User: The surface in question is a mostly helical patch on a DUF982 domain-containing protein from the Rhizobium/Agrobacterium group. It has a greasy strip of alanines and leucines, with acidic residues on one side and a lysine and a histidine further along. A 63-residue minibinder covers it. Here are the two chains.
Target sequence: MTTSELKVAVRPLHVEIDGVGRYRQVFSVDDLAALLLGGGWPQSAKADPAFHRALATSLDAMELYIDPETAREAFVRAAHAAGMHVLPDDMAEMRKAG
Starting minibinder sequence: QLEELFEKALYGILEAIQKLLAKLKGKSSAKSYTNIAIKILRAVFRALREEERRAERRERRRQ

Co-folded model of the target and the binder:
């Protein structure tokens, strides 16, 4: 039980950031920003416009200026640009690849 | 347009913050610096959003 539950919730996702096939679950836009700026995010991907937009929209969503879903969508695009899968978003495509 | 100019300014500030965090990444307190950077960026983005709204008012006057 923590007072930090004031975080802004987002529709949950699992991002492949802990290694191939290894996923971390995310429940808030606050956690999205922390992952983008954290040491686990590929350094080469931090120059990509998708990364910048994901970070900017996460910051705006934390201030409730925009819908958290907008930040979530930008995060998924940044993860894809960084070579990481996101669940459940990528599940249909991953099943086809088999 | 003016929205695109504000996005460029935001991206520049984000890049500056990322460069500072990269200098701190080998440190045992890197997570704490990330949290501080988020607080700073939130404050900066609040200020930039306020300036964006003032610029929109100026744009209407010029048209």
What holds them together before anything changes?

Model: Two binder helices do the work. On helix 2, I38 sits among the target's A33, A34, L37 and M62, while L41 and F45 cover its L59. Three arginines on that helix face acids: R42 and R46 pair with the target's E63, and R49 with its D60. On helix 1, Y11 and L14 lie against the target's H52, and E7 pairs with its R53. The structures are modelled, so every effect on binding here is a prediction too, not a measurement.

User: Start with E15D, on binder helix 1. What does shortening that acid do?

Model: It is predicted to be tolerated, with affinity about level with the parent sequence, which stays as it is. E15 has no steady contact with the target, and neither does D15. The charge is also unchanged, so there is probably little here for the mutation to disturb.

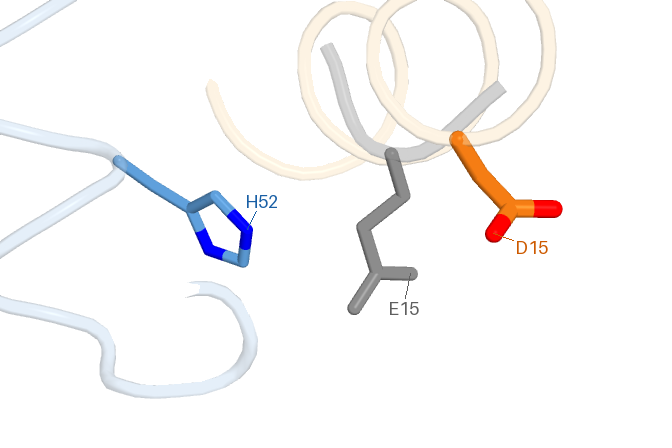
E15D on binder helix 1, with the old side chain in gray, the new one in orange and the target's H52 in blue. Each close-up shows one of several predicted models, with close polar atoms joined by dashes; the discussion ignores those that don't recur across predictions.

User: Next is R49Q, towards the far end of binder helix 2. Does the arginine's charge matter there?

Model: Predicted affinity decreases, so R49 stays. In the parent sequence, R49 forms a salt bridge with the target's D60 and lies against its Y65. Glutamine is polar but uncharged, so it cannot replace that salt bridge, and the model finds no reliable placement for it. Losing the charge pair is the likely reason for the drop.

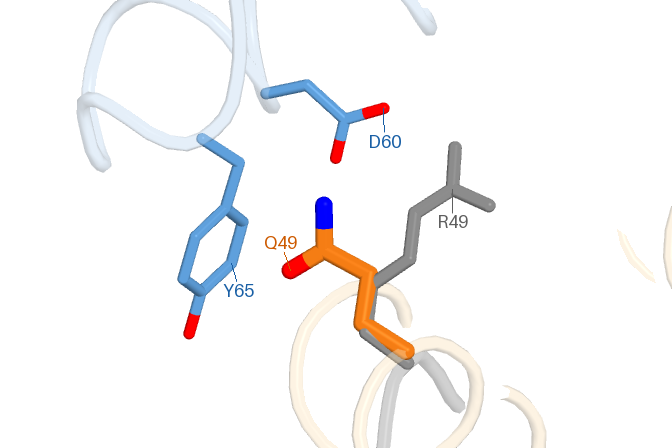
R49Q laid onto the parent's pose, near the target's D60 and Y65.

User: What about Y11I, which swaps an aromatic residue on binder helix 1 for an aliphatic one?

Model: Computed binding hardly moves, and the parent sequence is kept. Y11 rests on the target's H52, whereas the position of I11 is uncertain. The aromatic ring therefore seems dispensable at this spot, though the contacts don't show what makes up for it.

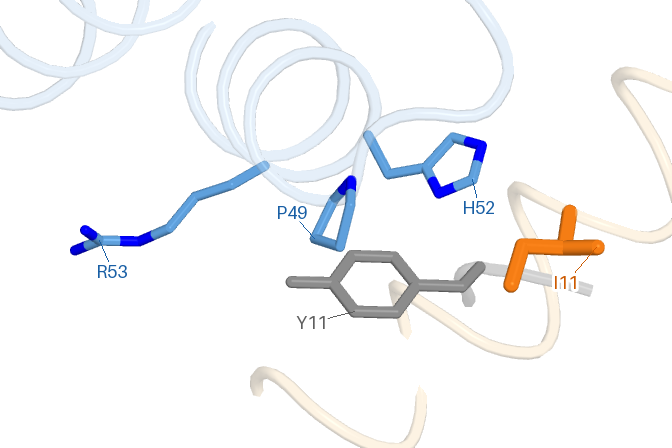
Y11I beside the target's P49, H52 and R53.

User: K25R is in the loop between the binder's helices. One basic residue replaces another; does it matter?

Model: The mutant is predicted to bind about as well as the parent sequence, which carries on unchanged. K25 only grazes the target's Q43, and R25 has no dependable position. With the positive charge kept and so little contact at stake, a neutral result is unsurprising.

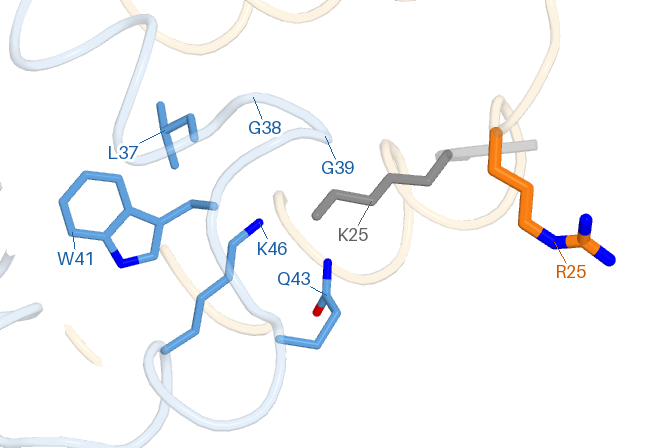
K25R in the binder's loop, near the target's L37, G38, G39, W41, Q43 and K46.

User: Now the middle of binder helix 2, with I38H. Can a histidine sit there?

Model: This one is predicted to be damaging, and I38 is retained. The isoleucine is buried against the target's A33, A34, L37 and M62, all of them nonpolar. Histidine is more polar, and the model cannot place it with confidence. A greasy pocket probably favors a greasy side chain.

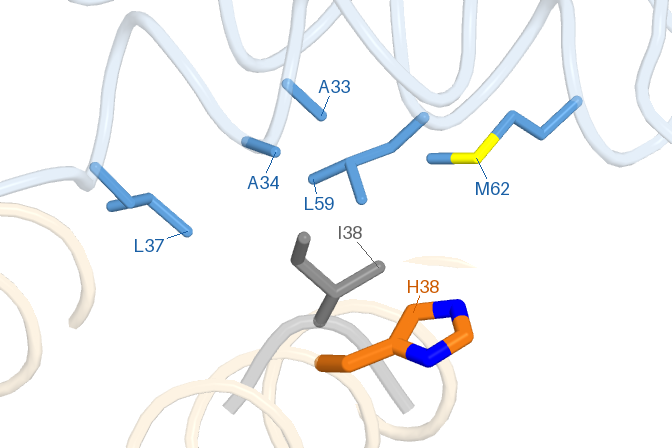
I38H laid onto the parent's pose, among the target's A33, A34, L37, L59 and M62.

User: The next mutant has two mutations, Q18L/F45T. Q18 is on binder helix 1 and F45 is on helix 2. One side chain becomes greasier, the other smaller and more polar. How does the pair do?

Model: Predicted affinity increases, and Q18L/F45T becomes the new parent sequence. Q18 only brushed the target's K46 and F51, while L18 settles firmly against K46. F45 covered the target's A56 and L59; T45 gives up A56, keeps L59 and adds D60 and Y65. A threonine may suit that mixed edge, part greasy and part polar, but the two mutations were made together, so neither can claim the gain.

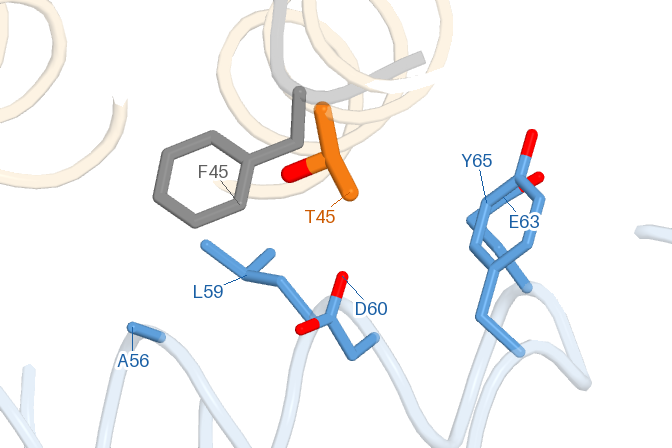
F45T on binder helix 2, facing the target's A56, L59, D60, E63 and Y65.

User: Back to the loop, this time with K25Y. Does an aromatic ring find something to hold?

Model: It finds a contact, yet computed binding goes down, so K25 remains. The lysine just touches the target's G39, and Y25 lies more fully against it. That extra contact doesn't explain the loss. One possible factor is charge, since tyrosine lacks the positive charge that K25R preserved.

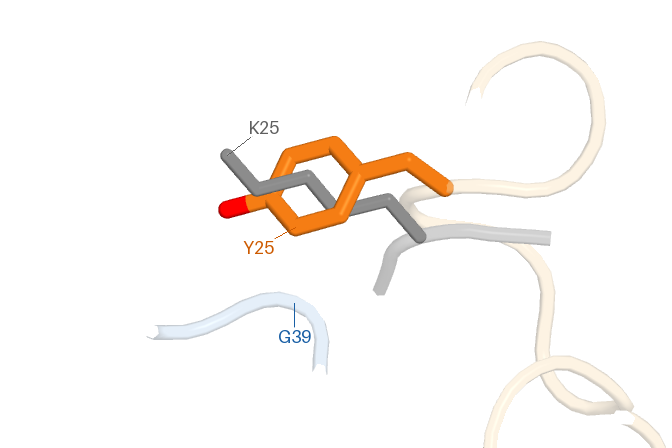
K25Y in the binder's loop, against the target's G39.

User: Then L21F/T34S, where the two helices approach the same part of the target. One side chain grows and the other shrinks. What happens?

Model: The pair is expected to hurt badly, and the parent sequence keeps both original residues. L21 sits on the target's L37, and the binder's T34 lightly touches the target's A34 and L37. Neither F21 nor S34 has a trustworthy position. The bulkier ring may fit poorly, but this mutant cannot show which mutation does the harm.

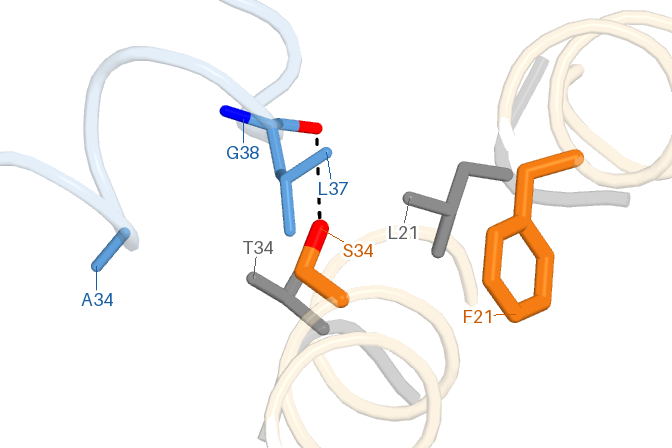
L21F/T34S near the target's A34, L37 and G38.

User: T34M changes that second position alone. Is a longer, greasier side chain welcome?

Model: No, it brings a large drop in predicted affinity, and T34 stays. The threonine's contacts with the target's A34 and L37 are light, but M34 cannot be placed reliably at all. Since this mutation stands alone, position 34 itself looks sensitive. Methionine is probably too large for the space beside those residues.

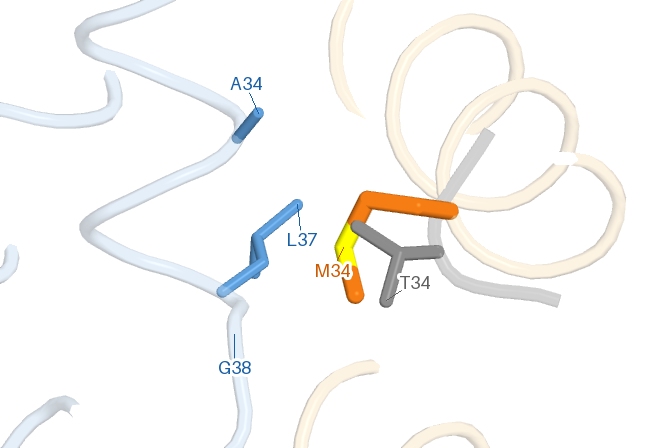
T34M on binder helix 2, near the target's A34, L37 and G38.

User: Now two of the arginines on binder helix 2, with R42L/R46N. Can the interface do without their charges?

Model: It is predicted to be severely damaging, so both arginines are kept. R42 and R46 each form a salt bridge with the target's E63, and R42 also lies along M62. Neither leucine nor asparagine carries a positive charge, and neither gets a confident position. Loss of the pairing with E63 is the likely cause, though the mutant doesn't separate the two positions.

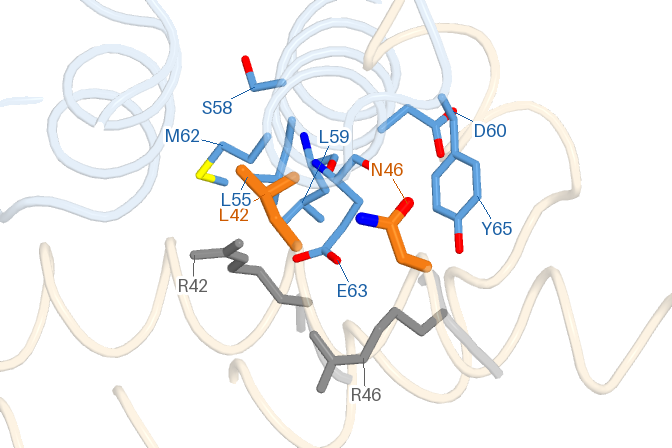
R42L/R46N laid onto the parent's pose, by the target's L55, S58, L59, D60, M62, E63 and Y65.

User: Over to binder helix 1 and L14I, which keeps the size and greasiness but changes the shape. Is that enough to matter?

Model: Computed binding goes up, and L14I joins the parent sequence. L14 touched the target's H52 and L55, whereas I14 holds only L55. Meanwhile the neighboring E15, which had no steady partner at the start, now hydrogen-bonds to H52. That new bond may contribute, but the contacts don't fully account for the gain.

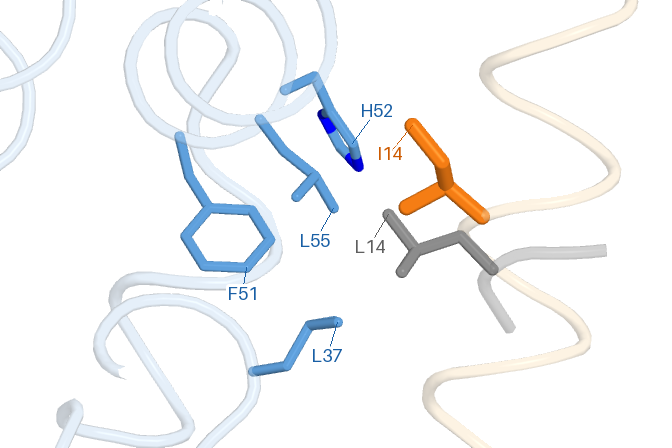
L14I on binder helix 1, near the target's L37, F51, H52 and L55.

User: R42F tests one arginine by itself. M62 is close by, so could a large aromatic ring make up for the lost charge?

Model: It doesn't appear to. The mutant is predicted to be far weaker than the parent sequence, which keeps R42. The arginine pairs with the target's E63 and also covers M62, so it serves an acid and a greasy neighbor at once. Phenylalanine could at best satisfy the second, and the model has no clear position for it. The missing charge is the likeliest explanation.

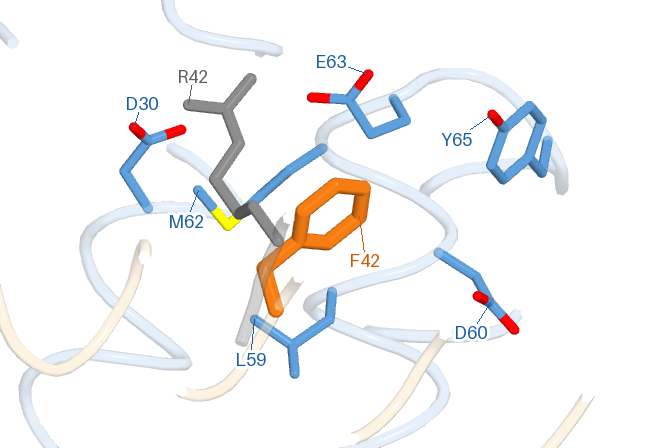
R42F on binder helix 2, near the target's D30, L59, D60, M62, E63 and Y65.

User: E15 now has a partner in H52. What does reversing its charge with E15R do?

Model: It is predicted to be advantageous, and E15R enters the parent sequence. The hydrogen bond from E15 to the target's H52 disappears, and R15 instead makes one to the backbone of the target's K46. Arginine's greater length probably helps it reach there. Still, one hydrogen bond has replaced another, so the contacts alone don't explain why the new arrangement scores as stronger.

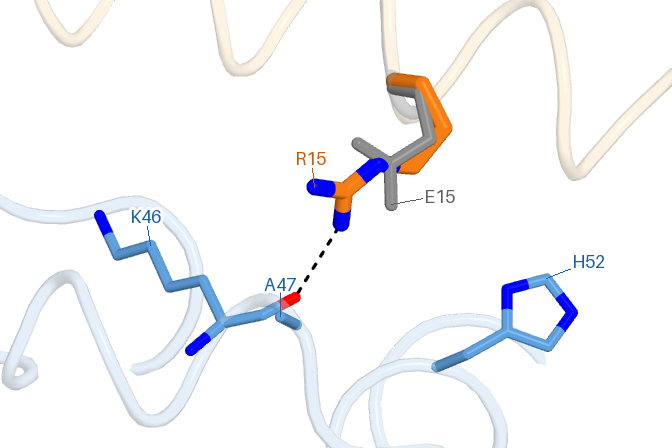
E15R on binder helix 1, near the target's K46, A47 and H52.

User: Y11L/R15E puts the glutamate back and also makes residue 11 aliphatic. Where does that land?

Model: Predicted affinity decreases, and the parent sequence keeps Y11 and R15. L11 still rests on the target's H52, as the tyrosine did. E15 returns to its bond with H52 and gives up the one to K46's backbone. Undoing the arginine may well be the costly part, given what E15R did alone, but Y11L was not tried separately here.

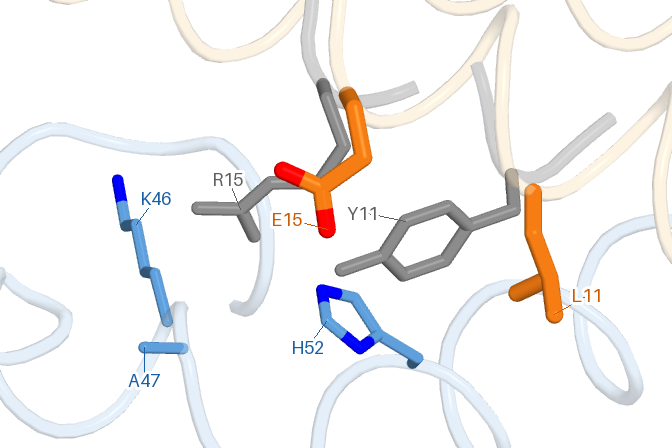
Y11L/R15E on binder helix 1, near the target's K46, A47 and H52.

User: R46E/R49Q returns to the arginines on helix 2, reversing one charge and removing another. How does it fare?

Model: Computed binding falls steeply, and both arginines remain. R46 pairs with the target's E63 and R49 with its D60. A glutamate at 46 would put a negative charge near an acid, which should repel, and glutamine at 49 carries no charge. Neither new side chain has a dependable position, and their separate shares of the loss can't be read from this mutant.

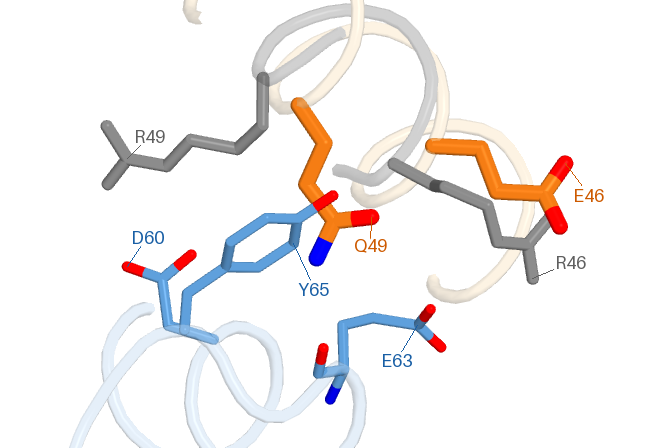
R46E/R49Q laid onto the parent's pose, by the target's D60, E63 and Y65.

User: And R42Y/R46L, with one aromatic and one aliphatic replacement?

Model: That is expected to hurt a great deal, so the parent sequence stands. Here R42 bridges two target acids, E5 and E63, and R46 also pairs with E63. Tyrosine and leucine offer no positive charge to either acid, and the model is unsure where both would sit. The result is in line with R42F, although R46L adds its own unknown share.

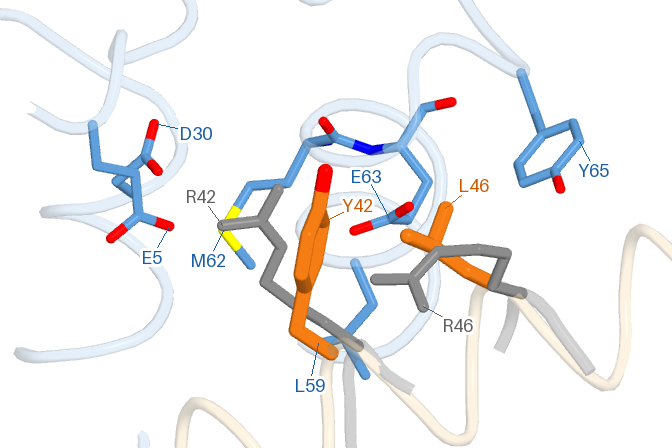
R42Y/R46L laid onto the parent's pose, near the target's E5, D30, L59, M62, E63 and Y65.

User: K25R again, now in the improved parent. Does the changed background alter the answer?

Model: Not noticeably: the mutation is again predicted to be tolerated, with no real gain, and K25 is kept. The lysine lies against the target's G39, while R25 shifts to Q43. Both residues are long and positively charged, so the loop probably accepts either.

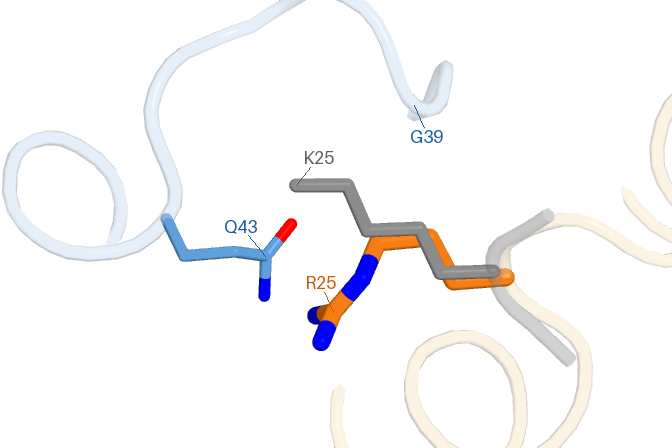
K25R in the binder's loop, near the target's G39 and Q43.

User: Last, Y11H/R46M, one change on each helix. What do the predictions say?

Model: They show a large loss, so neither mutation is adopted. Y11 rests on the target's H52, and R46 forms its salt bridge with E63; neither H11 nor M46 can be placed with confidence. Methionine has no charge to offer E63, a likely contributor, but the pair leaves the cost of Y11H unknown.

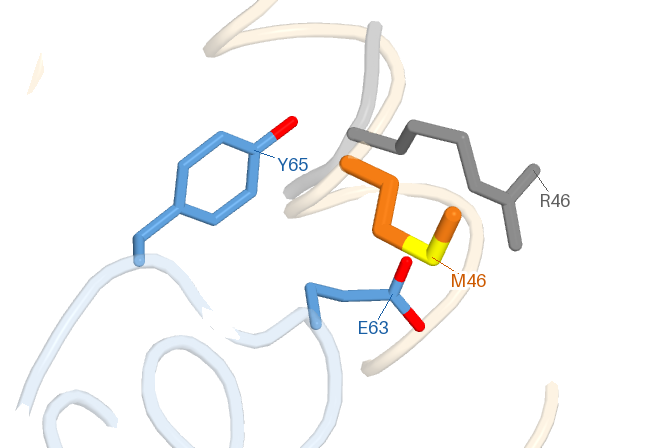
R46M laid onto the parent's pose, by the target's E63 and Y65.

User: So which sequence comes out on top?

Model: The best design is the start plus L14I, E15R, Q18L and F45T, and its predicted affinity is far higher than the starting design's. The modelled interface is a confident one.
Final minibinder sequence: QLEELFEKALYGIIRAILKLLAKLKGKSSAKSYTNIAIKILRAVTRALREEERRAERRERRRQ

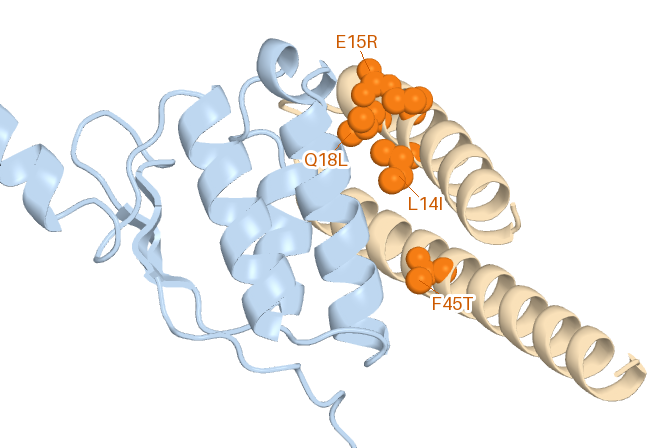
The whole final complex, with the target in pale blue, the binder in pale orange and the side chains that differ from the start as orange spheres.

User: What does this target want from a binder, then?

Model: Above all, the predictions favor positive charge along binder helix 2, facing the target's E5, D60 and E63. R42 and R49 each lose predicted affinity when replaced alone, R42 far more. R46 was only changed alongside other residues, so its own weight is less certain, but every mutant lacking it does much worse.

Between those arginines, the target's greasy strip calls for nonpolar side chains. I38 fills the pocket formed by A33, A34, L37 and M62, and a histidine there is predicted to be damaging. L41 on L59 and L10 on A56 fit the same pattern but were never varied. Position 34 favors a compact threonine over methionine; serine was tried only with L21F, so the cost of each remains open.

On helix 1, the predictions favor isoleucine at 14, against L55, and arginine at 15, reaching K46's backbone. Leucine at 18 and threonine at 45 improved the design together, so their credit is shared. Position 11 tolerates isoleucine, at least in the starting design, and the loop at 25 accepts lysine or arginine but not tyrosine.

What to avoid, on these predictions, is trading the helix 2 arginines for neutral or acidic residues, putting a polar group in the I38 pocket, or crowding position 34. More contact is no guarantee either: Y25 gained some and still came out weaker in the model.